Target, the molybdopterin synthase sulfur carrier subunit: MTVRYFAAARAAAGVEHETVNLQPGATVADLVDTLRARGAALSAVLARCSYLRDGVAVRDTRTPLGDGQTVDVLPPFAGG

Starting binder, a nanobody (VHH): QVQLVESGGGLVQPGGSLRLSCAASGSIFTFLGMGWYRQAPGEQRESVASMDIFGDTFYADSVKGRFTISRDNAKNTVALQMNSLKPEDTAVYYCHALFRDGSVIDEYWGQGTQVTVSS

Predicted starting complex, target first:
């Protein structure tokens, strides 16, 4: 699956997008946990981000993810 | 292409109020988030207030209780009501936004508006 980073999340991740492989049945929350392990700067930003799954806003991070889907990481602009 | 235009800055005495406005114009797009940043001379740019895609608001501790962010989706405008202004609020204030146009998501910055709080 593909993750796209925007604004402060892009700066913290150091890339605009990446491919992430998750176990079958993984959720948006599982993805976020995987991304937080990449570093402290990204982990701090992710705590306040909103997410789109294939362009649809995800309020409940227990939302499941499928193969080939795209998750957009949208920070709330408040970095601190 | 989206353009962001800030307005409402100026000179005000301590304890005064200002209302900043950020208007977005351009093609058809979906709001994904907007916020206000500020930068004082010699300082790093810092976030002041923001609103996410769900309408939830966030504020820097230094402005909480004094500043209020609001949105008018029909006009694609975001405002920052700044009350009880202090000299330390002096900065250039920038509007920052994320918009979607089809499959493309881009971030945009305004040019900035000066706010000066001085006795």
């Amino acid at each position: 699956m593909t993750v796209r980073y925007f604004a402060a999340a892009r700066a913290a991740a150091g890339v605009e997008h990446e491919t992430v492989n998750l176990q079958p049945g993984a959720t948006v929350a599982d993805l976020v946990d995987t991304l937080r392990a990449r570093g402290a700067a990204l982990s701090a930003v992710l705590a306040r981000c909103s997410y789109l799954r294939d362009g649809v806003a995800v309020r409940d991070t227990r939302t499941p993810l499928g193969d080939g889907q795209t998750v957009d990481v949208l920070p709330p602009f408040a970095g601190g | 292409q989206v353009q962001l235009v800030e307005s409402g800055g100026g000179l005000v005495q301590p304890g005064g109020s200002l209302r900043l406005s950020c208007a977005a114009s351009g093609s058809i797009f979906t709001f994904l988030g907007m916020g206000w940043y500020r930068q004082a001379p010699g300082e790093q740019r810092e976030s002041v207030a923001s609103m996410d895609i769900f309408g939830d608001t966030f504020y820097a501790d230094s402005v909480k209780g004094r500043f209020t962010i609001s949105r008018d989706n029909a006009k694609n405008t975001v405002a920052l009501q700044m009350n009880s202004l202090k000299p330390e609020d002096t900065a250039v204030y920038y509007c920052h936004a994320l918009f979607r146009d089809g499959s493309v998501i881009d971030e945009y910055w305004g040019q900035g508006t000066q706010v000066t709080v001085s006795s």

The target site comprised strand residues Arg4, Phe6, Ser50, Leu52, Asp72 and Leu74, the helical Arg48, and loop residues Ala7, Gly55, Ala57 to Arg59 and Pro75 to Gly79. Both chains were numbered sequentially, without an antibody numbering scheme.

All structures and binding outcomes described here were computed, not measured. The starting binder could not be placed reliably on the target. Each mutant was compared with the parent sequence, the best design up to that point, and replaced it only if predicted to bind better. Substitutions were always in the binder.

## Mutant 1: Asp106Asn

Carrying Asp106Asn, the binder was predicted to attach less firmly than the parent sequence. The substitution removed a negative charge from CDR3 while keeping a similar shape. Neither version had a dependable pose, so no contact could explain the decline.

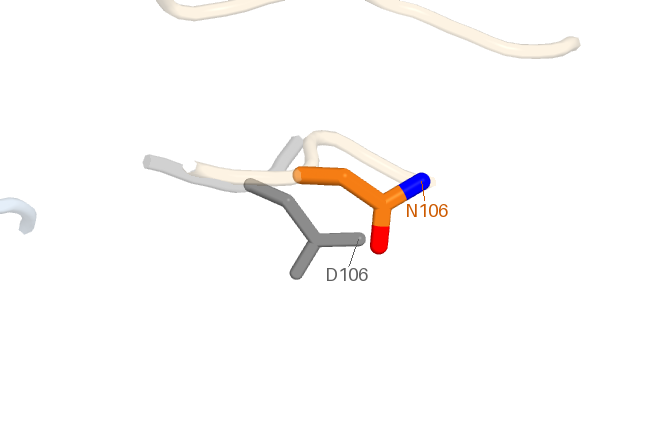
Asp106Asn, with no target residue near enough to draw; close-ups show the old side chain in gray, the new in orange and target residues in blue. Throughout, dashed lines are the polar contacts of just the one model drawn; the discussion ignores those that don't recur across predictions.

## Mutant 2: Arg100Ile

Predicted binding by the Arg100Ile variant trailed that of the parent sequence. A long, positive CDR3 side chain gave way to a branched hydrophobic one unable to donate hydrogen bonds. The binder's placement remained uncertain.

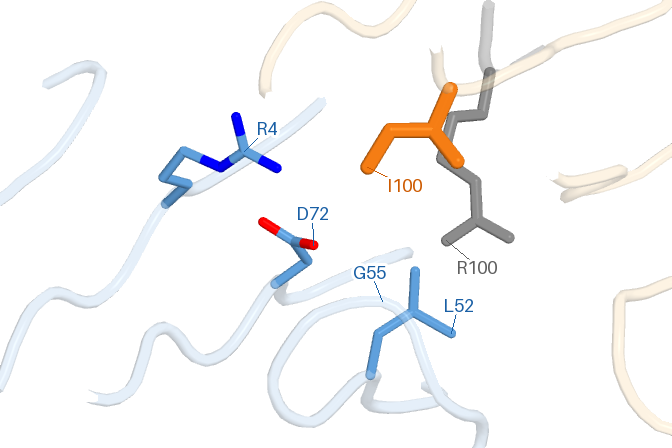
Arg100Ile with target Arg4, Leu52, Gly55 and Asp72.

## Mutant 3: Phe54Gln

Phe54Gln seemed to hurt modelled binding. It exchanged an aromatic ring in CDR2 for a flexible polar amide. A loss of nonpolar surface may have mattered, but no reliable structure was available to test that reading.

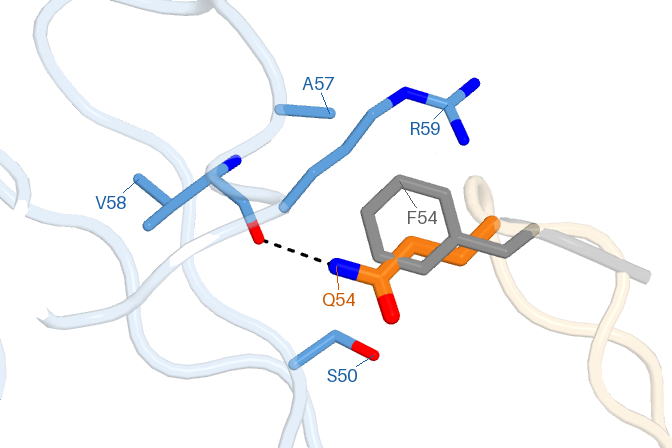
Phe54Gln with target Ser50, Ala57, Val58 and Arg59.

## Mutant 4: Ile105His

According to the prediction, Ile105His weakened binding. A polar ring replaced an aliphatic side chain in CDR3, and the binder again found no well-defined position from which contacts could be read.

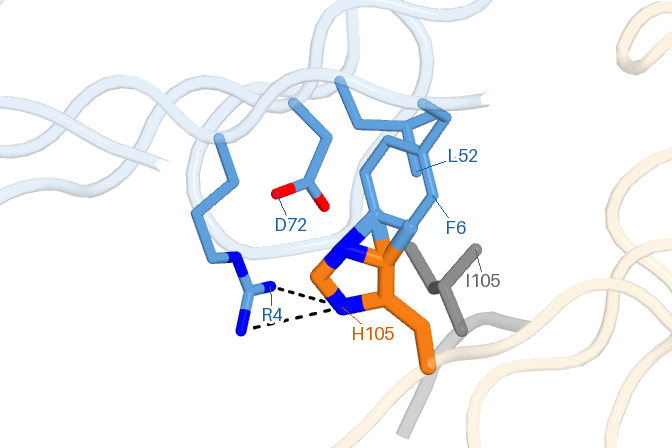
Ile105His with target Arg4, Phe6, Leu52 and Asp72.

## Mutant 5: Arg100Asn, Ile105Phe and Glu107Met

With Arg100Asn, Ile105Phe and Glu107Met together, the binder was expected to hold the target less firmly. CDR3 lost two charges and gained an aromatic ring. The pose stayed unresolved, and the decline could not be assigned to any one substitution.

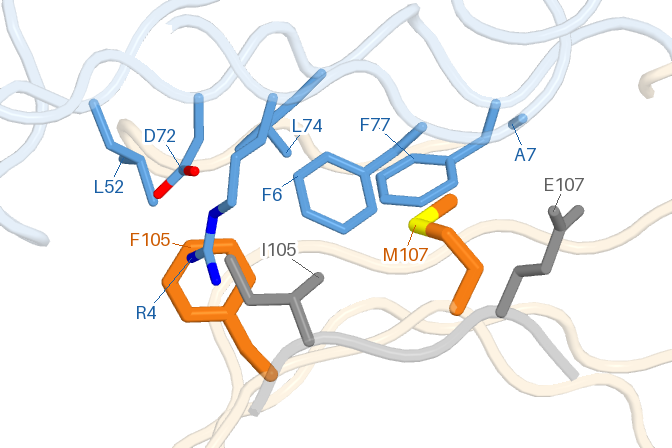
Ile105Phe and Glu107Met with target residues including Phe6, Ala7, Leu74 and Phe77.

## Mutant 6: Ile53Leu

Computed binding by the Ile53Leu variant surpassed that of the parent sequence. The binder now adopted a credible pose, with Leu53 of CDR2 resting against target Ser50. Leucine is the same size as isoleucine but branches farther from the backbone, which may have let the loop settle against the target strand. This mutant became the parent sequence.

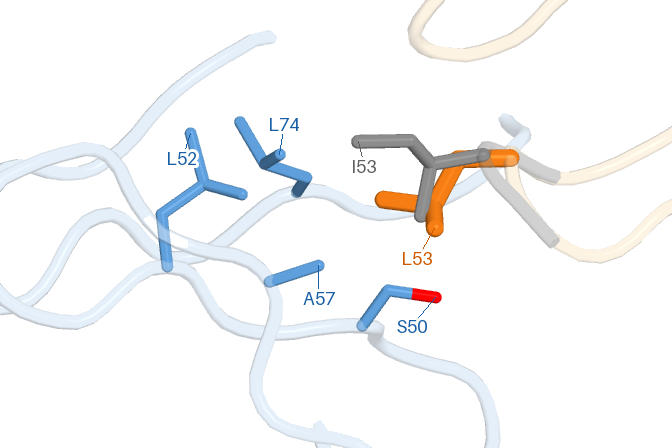
Ile53Leu with target Ser50, Leu52, Ala57 and Leu74.

## Mutant 7: Phe58Glu

Phe58Glu appeared to harm predicted binding severely. Phe58 of CDR2 had lain against target Arg48, Pro76 and Phe77, and with glutamate there the binder could no longer be placed reliably. Although a carboxylate might in principle pair with the arginine, it was probably a poor replacement for a ring meeting proline and phenylalanine.

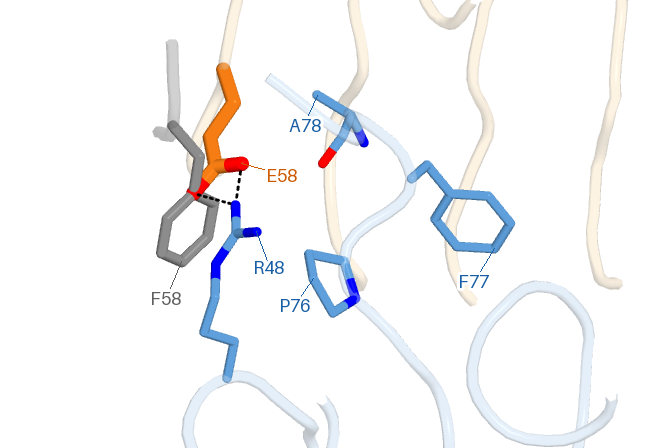
Phe58Glu with target Arg48, Pro76, Phe77 and Ala78.

## Mutant 8: Leu32Phe, Met34Glu and Asp101Ser

In the prediction, Leu32Phe, Met34Glu and Asp101Ser jointly strengthened binding. In CDR1, Leu32 had touched target Leu74, whereas Phe32 reached both Leu52 and Leu74. Glu34 grazed target Pro76, where methionine had made no lasting contact, and position 101 of CDR3 had no steady partner in either form.

Elsewhere, binder Asp52 gained contact with target Pro76, while binder Ile105 left target Asp72 and binder Glu107 lost its salt bridge to target Arg10. Fuller coverage of the two leucines was a plausible source of the gain, but no mutant isolated it. All three substitutions were carried forward.

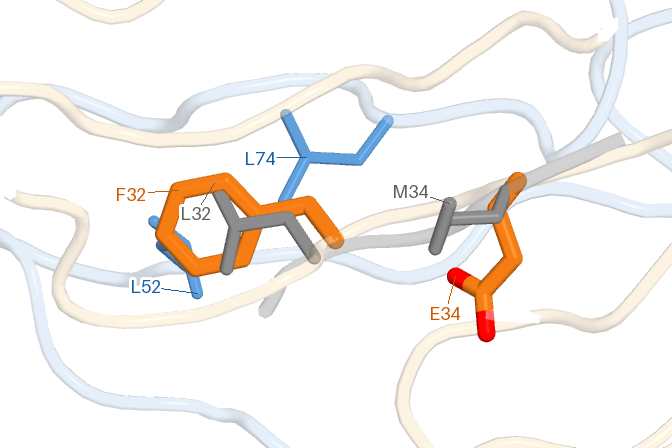
Leu32Phe and Met34Glu with target Leu52 and Leu74.

## Mutant 9: Phe99Leu

Bearing Phe99Leu, the binder was predicted to attach more firmly. Neither side chain at this CDR3 position made persistent contact with the target, so the interface did not explain the gain. An effect on the loop's own conformation was possible. The substitution was retained in the parent sequence.

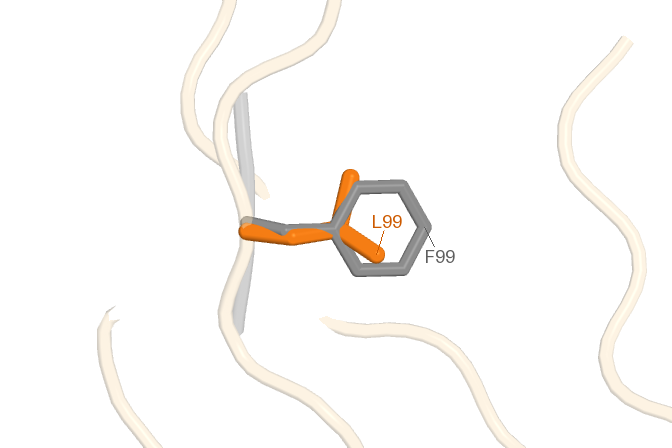
Phe99Leu, with no target residue near enough to draw.

## Mutant 10: Ile105Val

Modelled binding by the Ile105Val variant fell far behind that of the parent sequence. Both residues leaned on target Phe6, so the contacts alone did not account for so large a drop. Valine is one carbon shorter and may have fitted the aromatic ring less snugly.

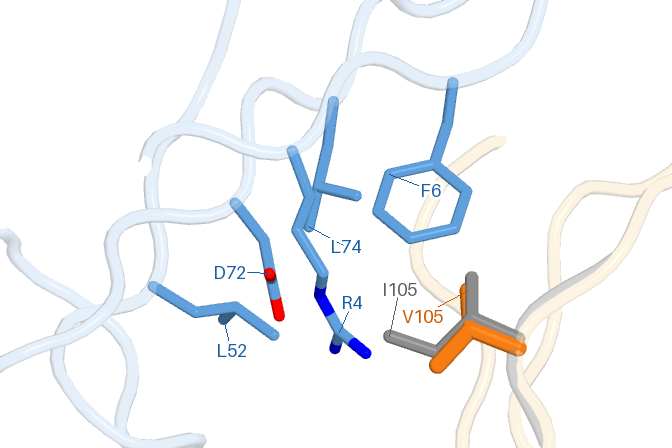
Ile105Val with target Arg4, Phe6, Leu52, Asp72 and Leu74.

## Mutant 11: Phe54Glu, Phe58His and Arg100Glu

The combination of Phe54Glu, Phe58His and Arg100Glu seemed very damaging to computed binding. In the parent sequence, Phe54 met target Arg59, Phe58 met target Arg48, Pro76 and Phe77, and Arg100 hydrogen-bonded to the backbone of target Gly55. The mutant had no trustworthy pose. Making two nonpolar rings polar and reversing a charge could each have contributed, but the effects were inseparable.

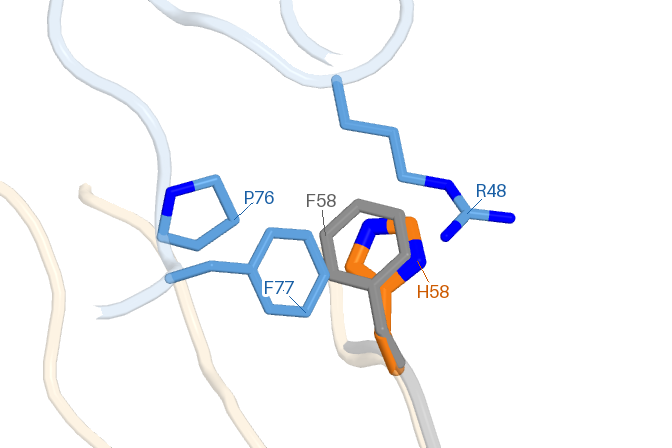
Phe58His with target Arg48, Pro76 and Phe77, the variant laid onto the earlier design's pose.

## Mutant 12: Phe54Leu

By this prediction, Phe54Leu made binding much weaker. The phenyl ring had rested on target Arg59, and with leucine the binder's position became uncertain. Hydrophobicity alone therefore seemed insufficient. A flat aromatic face can lie along an arginine side chain and interact with its positive charge in a way that leucine cannot.

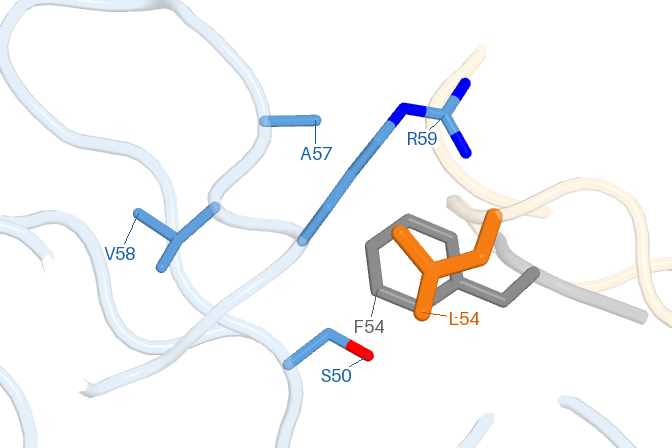
Phe54Leu with target Ser50, Ala57, Val58 and Arg59.

## Mutant 13: Phe54Tyr

Carrying Phe54Tyr, the binder was expected to attach far less firmly. Tyrosine kept the contact with target Arg59, added contacts with target Ser50 and Val58, and formed a hydrogen bond to the Val58 backbone. These additions did not explain the outcome, and showed that more contacts need not mean better predicted binding. Accommodating the hydroxyl may have cost more than its hydrogen bond returned.

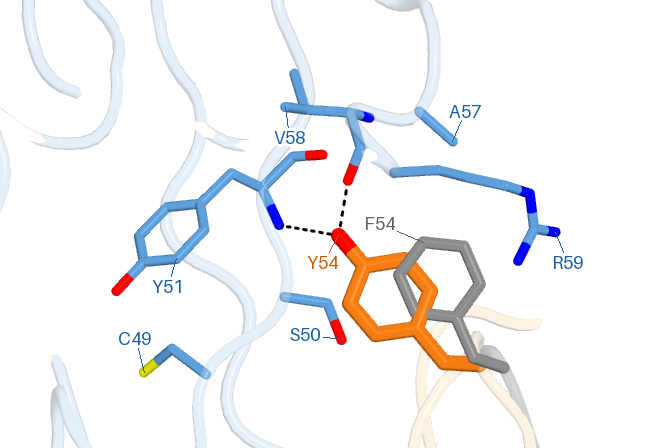
Phe54Tyr with target residues including Ser50, Tyr51, Val58 and Arg59.

## Mutant 14: Ile105Tyr

Predicted binding by the Ile105Tyr variant lagged far behind that of the parent sequence. Isoleucine had sat against target Phe6, whereas the tyrosine mutant lacked a reliable pose. Taken with the histidine and valine results, this suggested a need for a nonpolar side chain of closely matched size and shape.

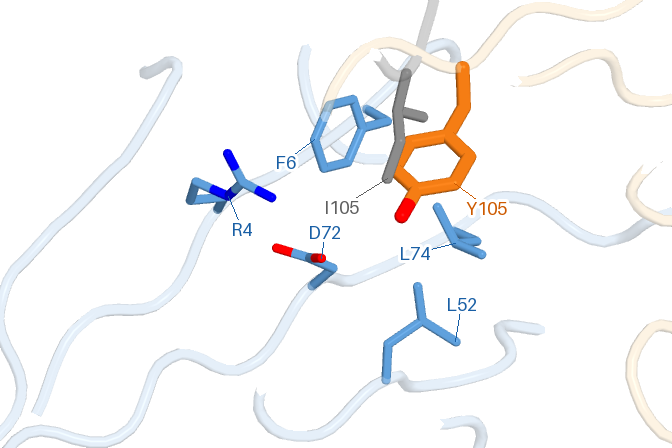
Ile105Tyr with target Arg4, Phe6, Leu52, Asp72 and Leu74.

## Mutant 15: Leu98Phe

Leu98Phe appeared to impair modelled binding greatly. Leu98 of CDR3 had contacted both Phe6 and Leu74 of the target, and the mutant could not be positioned with confidence. Since both side chains are hydrophobic, the likelier difficulty was the bulk and rigidity of the ring in a space that suited leucine.

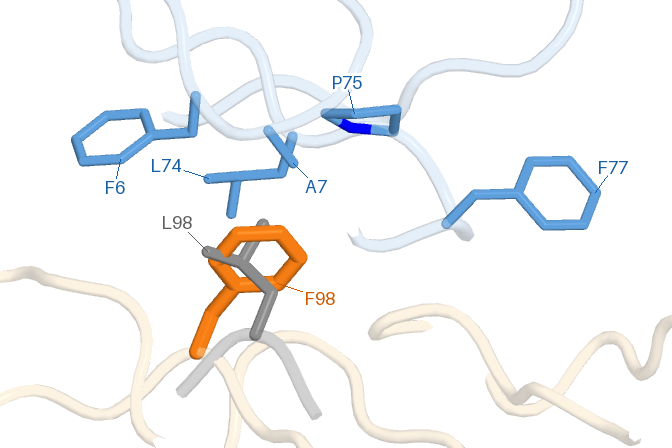
Leu98Phe with target Phe6, Ala7, Leu74, Pro75 and Phe77.

## Mutant 16: Ser50Met, Phe54Tyr and His96Ile

As computed, Ser50Met, Phe54Tyr and His96Ile together left binding far weaker. Binder Ser50, in CDR2, had hydrogen-bonded to the backbone of target Pro76 and touched Pro76 and Phe77. Phe54 had met target Arg59, and His96 of CDR3 had met target Ala78. No dependable pose survived. Methionine lacks serine's hydroxyl and needs more room, but Phe54Tyr had been highly unfavorable alone, so the effects of the other two substitutions remained unknown.

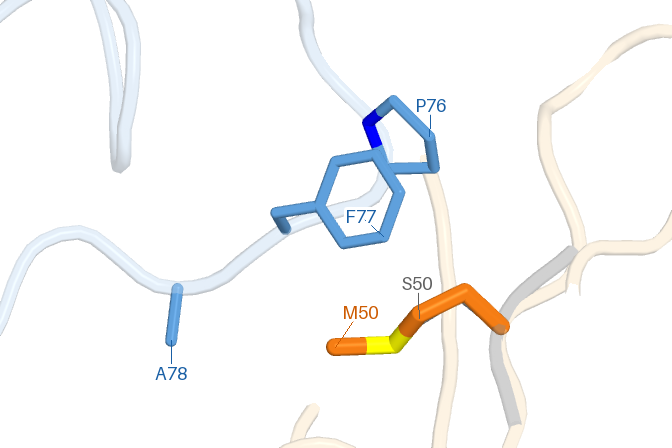
Ser50Met with target Pro76, Phe77 and Ala78, the variant laid onto the earlier design's pose.

## Mutant 17: Glu107Met

With Glu107Met, the binder was predicted to hold the target much less firmly. Glu107 of CDR3 had touched target Ala7 and hydrogen-bonded to the backbone of target Gly79. Methionine instead met target Phe77, and the pose shifted.

Binder Leu53 and Phe54 gained contacts with target Ala57 and Val58, respectively, and binder Asp56 formed a salt bridge with target Arg59. However, binder Tyr37 lost its contact and backbone hydrogen bond with target Ala78, and binder Ser50 lost its bond to target Pro76. The glutamate thus appeared to help hold the target's C-terminal tail in register, a role for which the new contacts did not compensate.

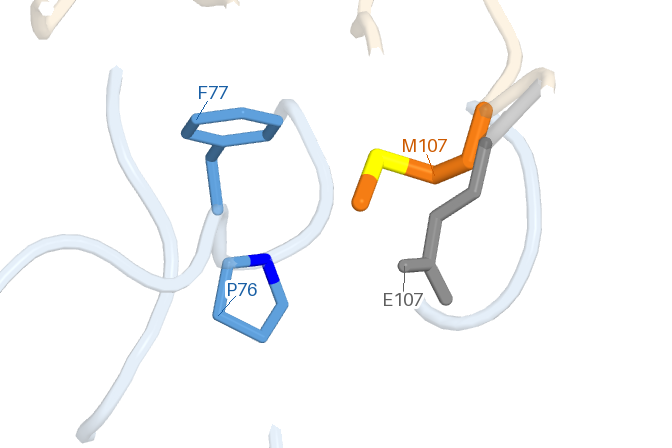
Glu107Met with target Pro76 and Phe77, the old binder laid onto the new pose.

## Mutant 18: Phe58Pro

Computed binding by the Phe58Pro variant fell well short of that of the parent sequence, by a large margin. Proline kept none of the ring's contacts with target Arg48, Pro76 and Phe77, and the binder moved. Its Leu53, Phe54 and His96 picked up target Ala57, Val58 and Phe77, respectively, while its Ser50 and Asp52 lost hold of target Pro76. As with glutamate, the missing ring was a likely cause, and proline may also have distorted the backbone.

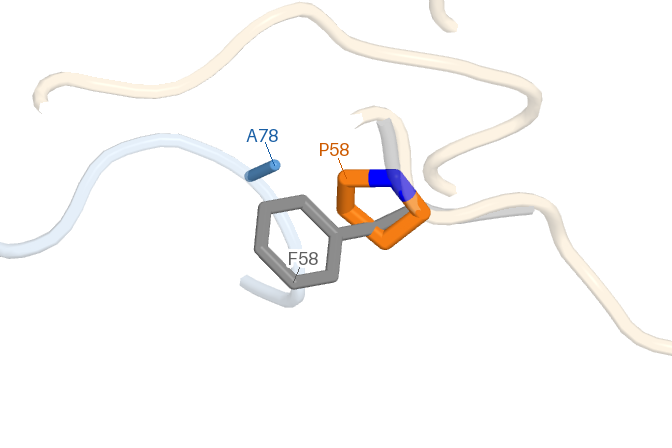
Phe58Pro with target Ala78, the old binder laid onto the new pose.

## Mutant 19: Phe54Val

Phe54Val seemed to reduce predicted binding sharply. Short, branched valine replaced the ring that had lain on target Arg59, and the pose became unreliable. Glutamine, leucine, tyrosine and valine had each fared worse than phenylalanine, suggesting that this position called for an aromatic ring without a polar substituent.

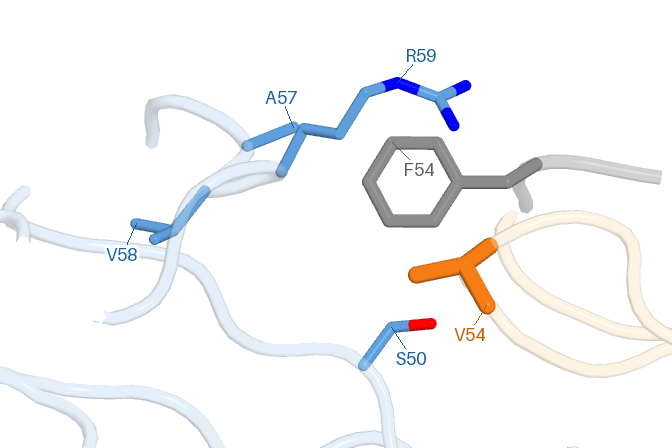
Phe54Val with target Ser50, Ala57, Val58 and Arg59, the variant laid onto the earlier design's pose.

## The resulting design and the target's preferences

The best design was mutant 9, which carried Leu32Phe, Met34Glu, Ile53Leu, Phe99Leu and Asp101Ser. Its interface was modelled with confidence, and it was predicted to bind far better than the starting binder.

Final sequence: QVQLVESGGGLVQPGGSLRLSCAASGSIFTFFGEGWYRQAPGEQRESVASMDLFGDTFYADSVKGRFTISRDNAKNTVALQMNSLKPEDTAVYYCHALLRSGSVIDEYWGQGTQVTVSS

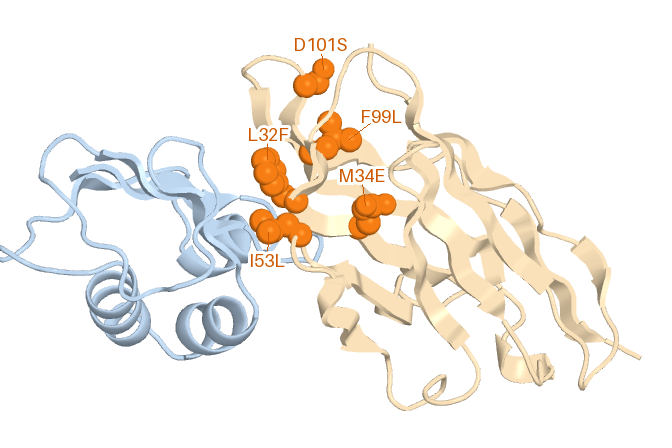
The final complex, with the target in pale blue, the binder in pale orange and side chains that differ from the start as orange spheres.

The predictions favored closely fitted nonpolar side chains over the target's strands. Binder Leu98 and Ile105 met target Phe6, while Leu98 and Phe32 shared target Leu74, with Phe32 also reaching Leu52. In CDR2, they favored leucine at 53 against target Ser50, phenylalanine at 54 against Arg59, and phenylalanine at 58 against Arg48, Pro76 and Phe77.

The target's tail appeared to want polar partners for its backbone. Binder Ser50, framework Tyr37 and Glu107 hydrogen-bonded to target Pro76, Ala78 and Gly79, respectively, with binder Asp52, His96 and framework Trp109 lying alongside. Binder Arg100 added a bond to the backbone of target Gly55. Of these, only Glu107 was tested alone in an established pose. Away from the contacts, leucine was preferred to phenylalanine at binder position 99.

The predictions argued against replacing either CDR2 phenylalanine, even with tyrosine at 54, enlarging Leu98, shrinking or enlarging Ile105, or exchanging Glu107 for a nonpolar residue. Above all, they favored preserving the fit around the target's tail over gaining new contacts elsewhere.